User: Which surface of the Caldisphaera DUF309 domain-containing protein does this 72-residue minibinder cover?

Target: MDRALYIIENNKYSVSDLDRLKERLMDLGCPHGIRISITHIEVVVFCKDSKIIRDKITKALGSRIIDVFIGEPEVKEGKELSNFIDFLDNELFWLAHTFMETPWKNHNDKRLQSLVLYAGALAKAQENELKASLNLLNMAKDFGAEELIDLNCAKKQIDLILKNKRTNASSCLNLEKIRELLRN

Starting binder: SDDERAIRVLKDVGESANPDDHPKEALKEWIKVVEESEWYRNRIKIKGIKGMTVEETIELIKKALKKRLEKK

Computed backbone of the complex, before any changes:
């Protein structure tokens, strides 16, 4: 069975609409999740990508699919940080989380794990889960996040997501320090 | 508990997809997906339960999903 992530144009929904949209997707017929950004909606499915699935999603959400990621996101060697920043800038926080998992495991450095947790915290906010979001950010603090992430800045980004406002999540990063860790 | 750990892992590897948001039909498909999916197997290798094999973790998740299916 496959995994597909659909990116849907968002012109009208906020995170507060999440439960209503979940209800519209109840008949999808496969395991799924949903995240809401000001610019897009993410629907992940754990079944084969098909016209039937795509049509159900677009009918339920009343918006078109603008991108699709099939299977596990490919992490390109040497592009980990630039792709992480690009995903943060486009509010694709779950993809940012996944892209950073490989460098974290390769370097076995808990400070890099804090970046994984930061992206995860932002994704939880898009799922309307404030408590889980803040718990992940607190876990990042225990891994030395303060060297790499301005945690006050990070908390503001979570608040922006919940208020249906555009984030600037990459502005919270100490890019020079992160580049130094990844170079080694 | 084993049930709580199984659901936590399922949510962690499944992008927070929540069994409580799924009807009986989708839960049946989910049990099949967890058993058969190379994607889930690979994610469990990364974020599974310490001291437990991938196969043991899959069986624990299947049990937790079957419990929710029977509740429906």

Expert: It covers the target's loop at C30 and P31, neighbouring H32, and a hydrophobic patch of V44, F46 and W94 flanked by R3 and R35. All structures and binding outcomes here come from computation, not measurement.

User: What does E15L do in the binder's loop?

Expert: Predicted binding is much weaker. The glutamate forms salt bridges with target R3 and R35 while resting against the hydrophobic patch. Leucine yields no reliable pose, suggesting that packing cannot replace the charge.

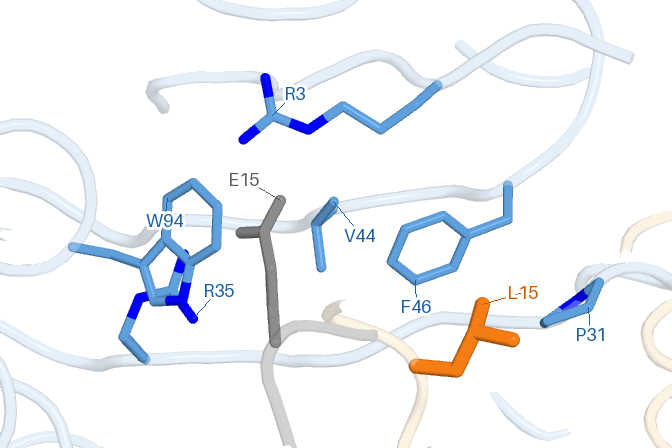
E15L is overlaid on the earlier pose near target R3, R35 and F46, with the old side chain gray, the new orange and target residues blue. Dashes in these pictures mark polar contacts in a single prediction; the description keeps to bonds found in a majority of the models.

User: And P23S, further along that loop?

Expert: The modelled interaction gets stronger, so P23S stays. Proline lies against target M26, whereas serine only grazes M26 and D27. Binder helix 2 gains contacts with target G29 and P31, perhaps because a looser loop lets it settle.

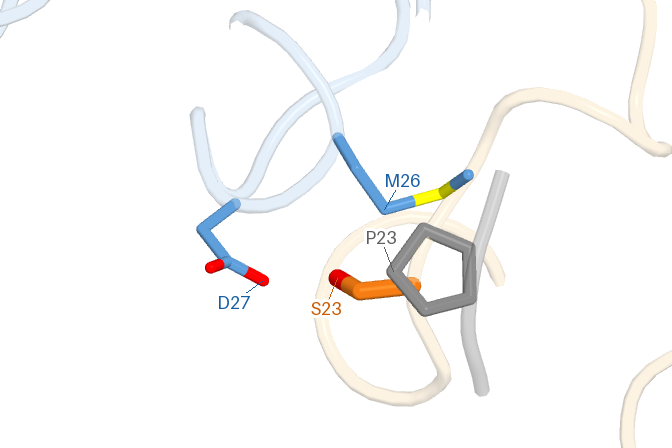
P23S is shown beside target M26 and D27.

User: What about adding D12K/D21G?

Expert: Predicted affinity decreases sharply, and the binder cannot be placed with confidence. Binder D12, in helix 1, only brushes target W94, while D21 pairs with target K22. Losing that salt bridge may matter, but neither mutation is isolated.

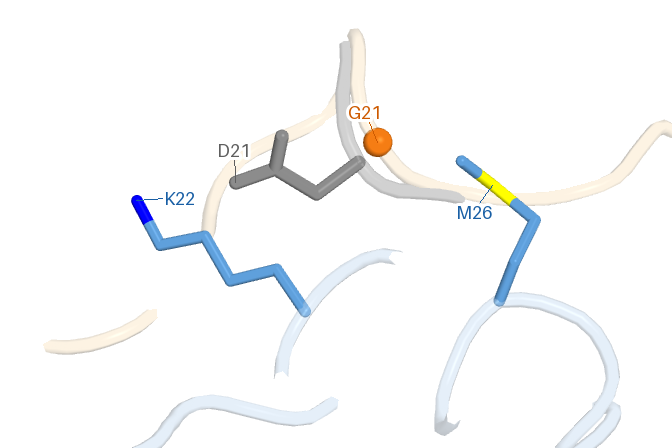
D21G is overlaid on the earlier pose near target K22 and M26.

User: How does S16F/A17L/H22Y fare?

Expert: It is predicted to be strongly deleterious. The larger loop residues all pack against the target, but hydrogen bonds to the target's K124, E127 and H32 side chain disappear, as does the salt bridge to its K22. Extra bulk apparently fails to compensate.

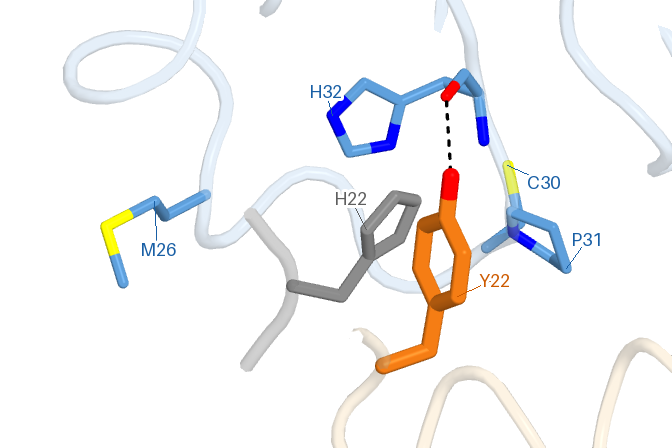
H22Y is shown with target C30, P31 and H32.

User: And H22F alone?

Expert: Predicted binding is weaker. Phenylalanine keeps histidine's packing against target P31 and H32 but cannot hydrogen-bond to H32, a plausible cost. The salt bridge to target K22 also goes.

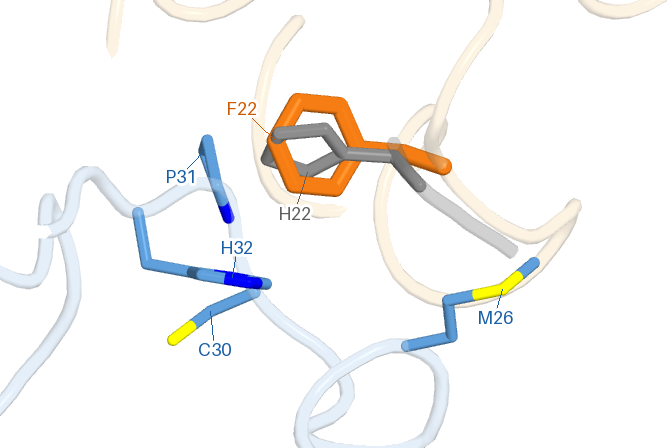
H22F is shown with target P31 and H32.

User: What happens with E25M in helix 2?

Expert: The modelled interaction gets weaker. Both side chains lie against target G29, so local contacts explain little. Elsewhere, binder R43 loses its salt bridge to target E101 and approaches the like-charged target R3.

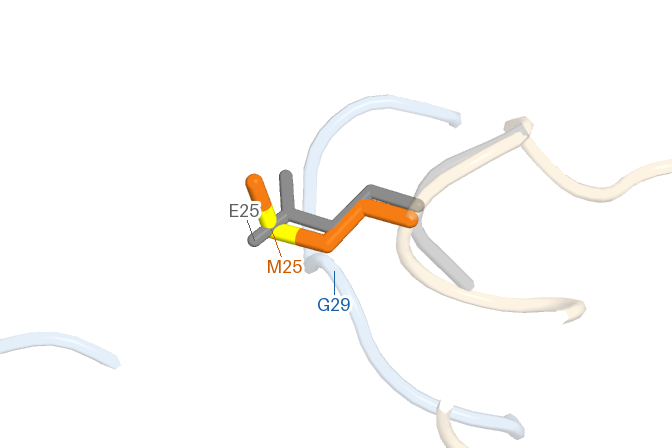
E25M is shown beside target G29.

User: What about E25I/R43T?

Expert: Predicted affinity decreases greatly, with no dependable pose. Threonine in helix 3 cannot reproduce arginine's salt bridge to target E101, though the change beside target G29 may also contribute.

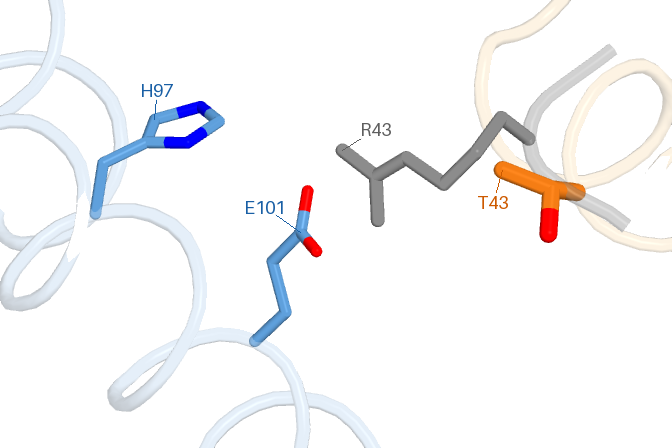
R43T is overlaid on the earlier pose near target H97 and E101.

User: Back in the loop, what does S16L/A17F/H22Y do?

Expert: This step is predicted to be highly deleterious, leaving the binder's placement uncertain. Leucine cannot make serine's hydrogen bonds to target K124 and E127, and the larger rings may crowd target H32.

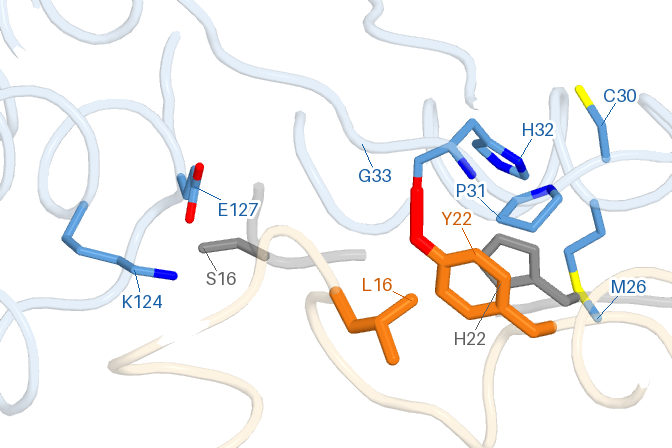
H22Y and S16L are shown with target P31, H32, K124 and E127.

User: And E15F/S16F/A26Q?

Expert: Predicted binding is far weaker, and no convincing pose emerges. The mutations remove the charge facing target R3 and R35, remove serine's hydroxyl, and enlarge an alanine lying against target G29 and C30. Any could be responsible.

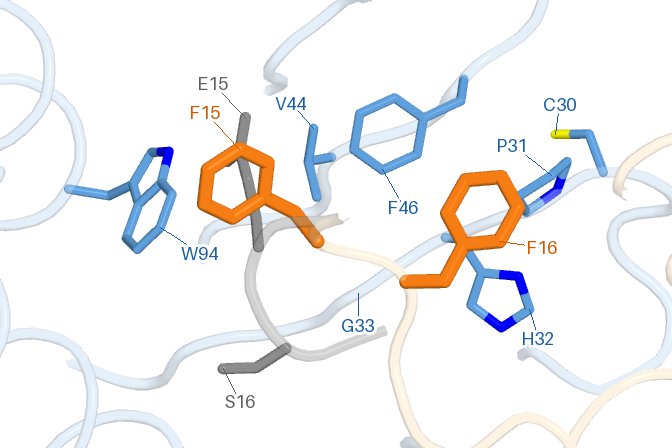
E15F and S16F are overlaid on the earlier pose near target H32, F46 and W94.

User: How about S16G/A17S?

Expert: Predicted affinity increases, and both join P23S in the best design so far. Glycine gives up the hydrogen bonds to target K124 and E127. However, binder S17 bonds to the backbone of target H32, which alanine only skimmed, and binder E15 gains a backbone hydrogen bond to target R35. A more flexible loop may fit this strand better.

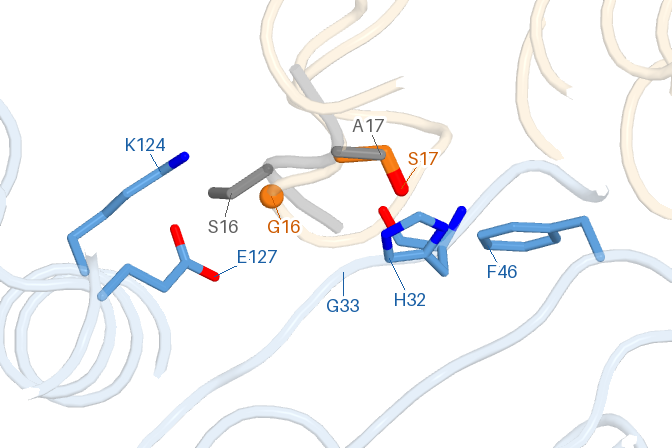
S16G/A17S is shown with target H32, G33, K124 and E127.

User: What does E15S/W39Y do to that design?

Expert: The modelled interaction gets weaker. Serine hydrogen-bonds to target R35 but forms neither of glutamate's salt bridges. Tyrosine in helix 3 retains tryptophan's contacts and adds target W94, making the lost charge the likelier cause.

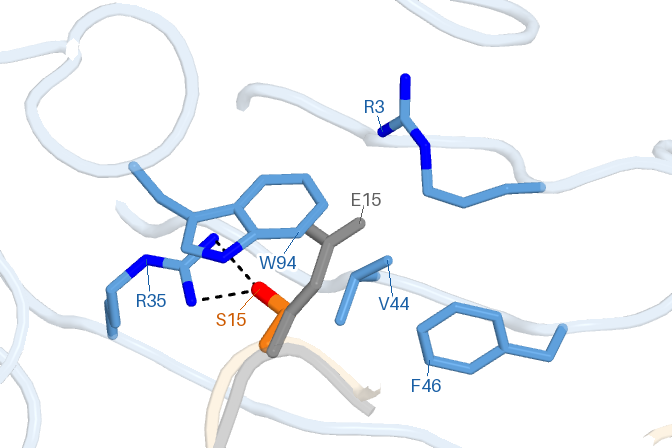
E15S is shown with target R3, R35 and W94.

User: And H22F/E29D?

Expert: Predicted binding is much weaker, without a trustworthy pose. Histidine's hydrogen bonds to target H32 become impossible, and the shorter acid in helix 2 may not reach target C30 and P31 as glutamate does.

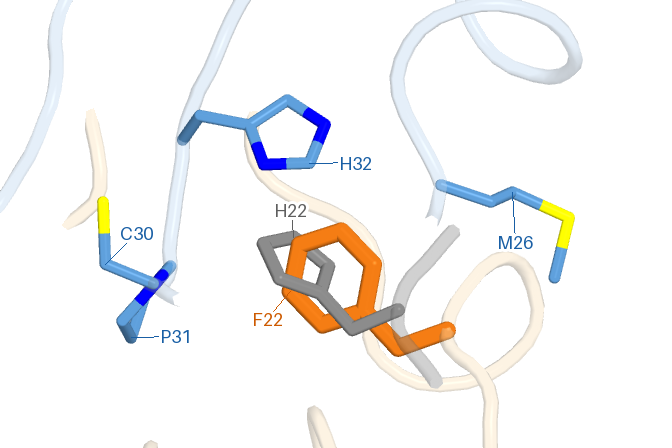
H22F is shown near target C30, P31 and H32.

User: What about I46E in helix 3?

Expert: It is predicted to be beneficial and is carried forward. Isoleucine scarcely meets target E101, and glutamate makes no consistent contact at this step. Binder W39 gains packing against target M1, while binder K47 loses a hydrogen bond to target H97. These contacts do not clearly explain the gain.

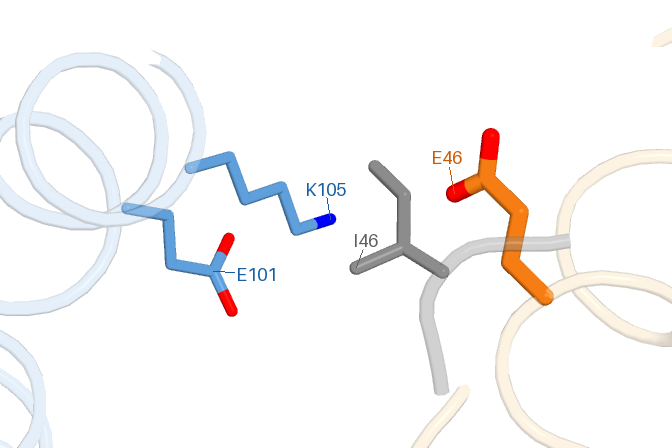
I46E is shown with target E101 and K105.

User: How does H22F/Y40F/T57V fare?

Expert: Predicted affinity increases, so all three stay. Binder positions 40 and 57, in helices 3 and 4, have no lasting target contact before or after. Binder F22 keeps the packing against target P31 and H32. Several loop hydrogen bonds vanish, while binder S17, A26 and W30 gain packing against target H32, P31 and F46, respectively. Since H22F alone weakens predicted binding in an earlier design, its effect may depend on context, or its companions may outweigh it.

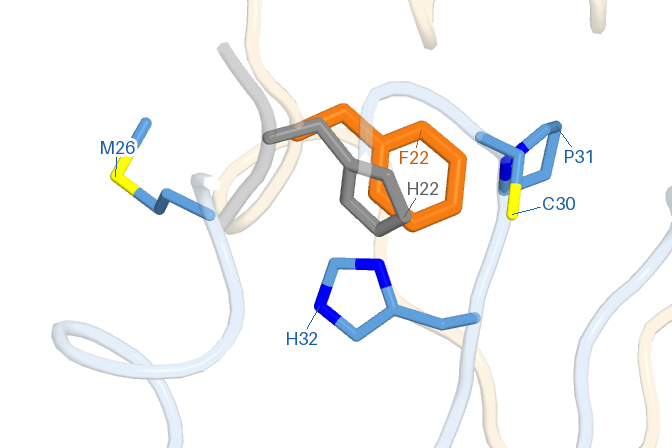
H22F is shown beside target M26, P31 and H32.

User: And W30F/W39S?

Expert: The modelled interaction gets far weaker, and the pose becomes unreliable. Binder W30 covers target P31 and F46, and binder W39 covers target M1 and F46. Shrinking both probably removes too much hydrophobic contact.

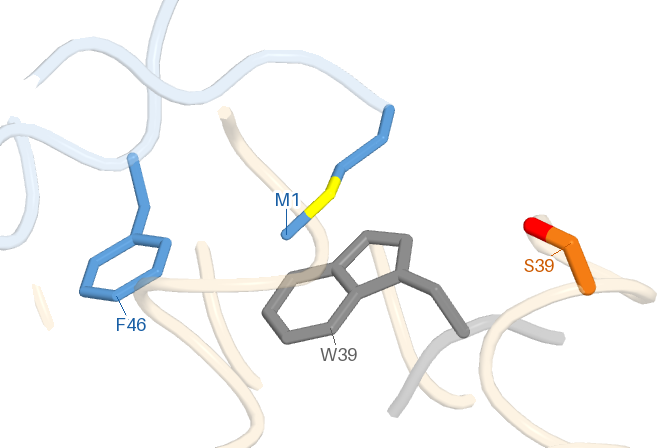
W39S is overlaid on the earlier pose near target M1 and F46.

User: Which design is best overall?

Expert: The one carrying S16G/A17S/H22F/P23S/Y40F/I46E/T57V, whose predicted binding is far stronger than the starting binder's, with a confidently modelled interface.

Its sequence: SDDERAIRVLKDVGEGSNPDDFSKEALKEWIKVVEESEWFRNRIKEKGIKGMTVEEVIELIKKALKKRLEKK

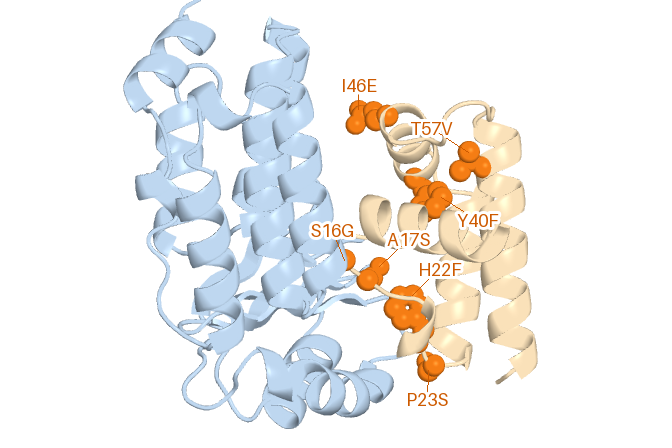
The final complex shows the target in pale blue and the binder in pale orange, with mutated side chains as orange spheres.

User: What does this target want from a binder?

Expert: The predictions favor glutamate at binder position 15, where target R3 and R35 border the hydrophobic patch. They favor small residues at binder positions 16 and 17, and serine over proline at 23. The binder's ring at 22 and tryptophans at 30 and 39 cover target P31, H32 and F46, although histidine versus phenylalanine at 22 remains unsettled.

In the final model, binder K11, D21, R43, E46 and K47 pair with target E129, K22, E72, K105 and E101, respectively. The predictions disfavor removing the charge at 15 and, on evidence from combined mutations only, adding bulk at 16 and 17, shrinking both tryptophans, or dropping the charges at 21 or 43.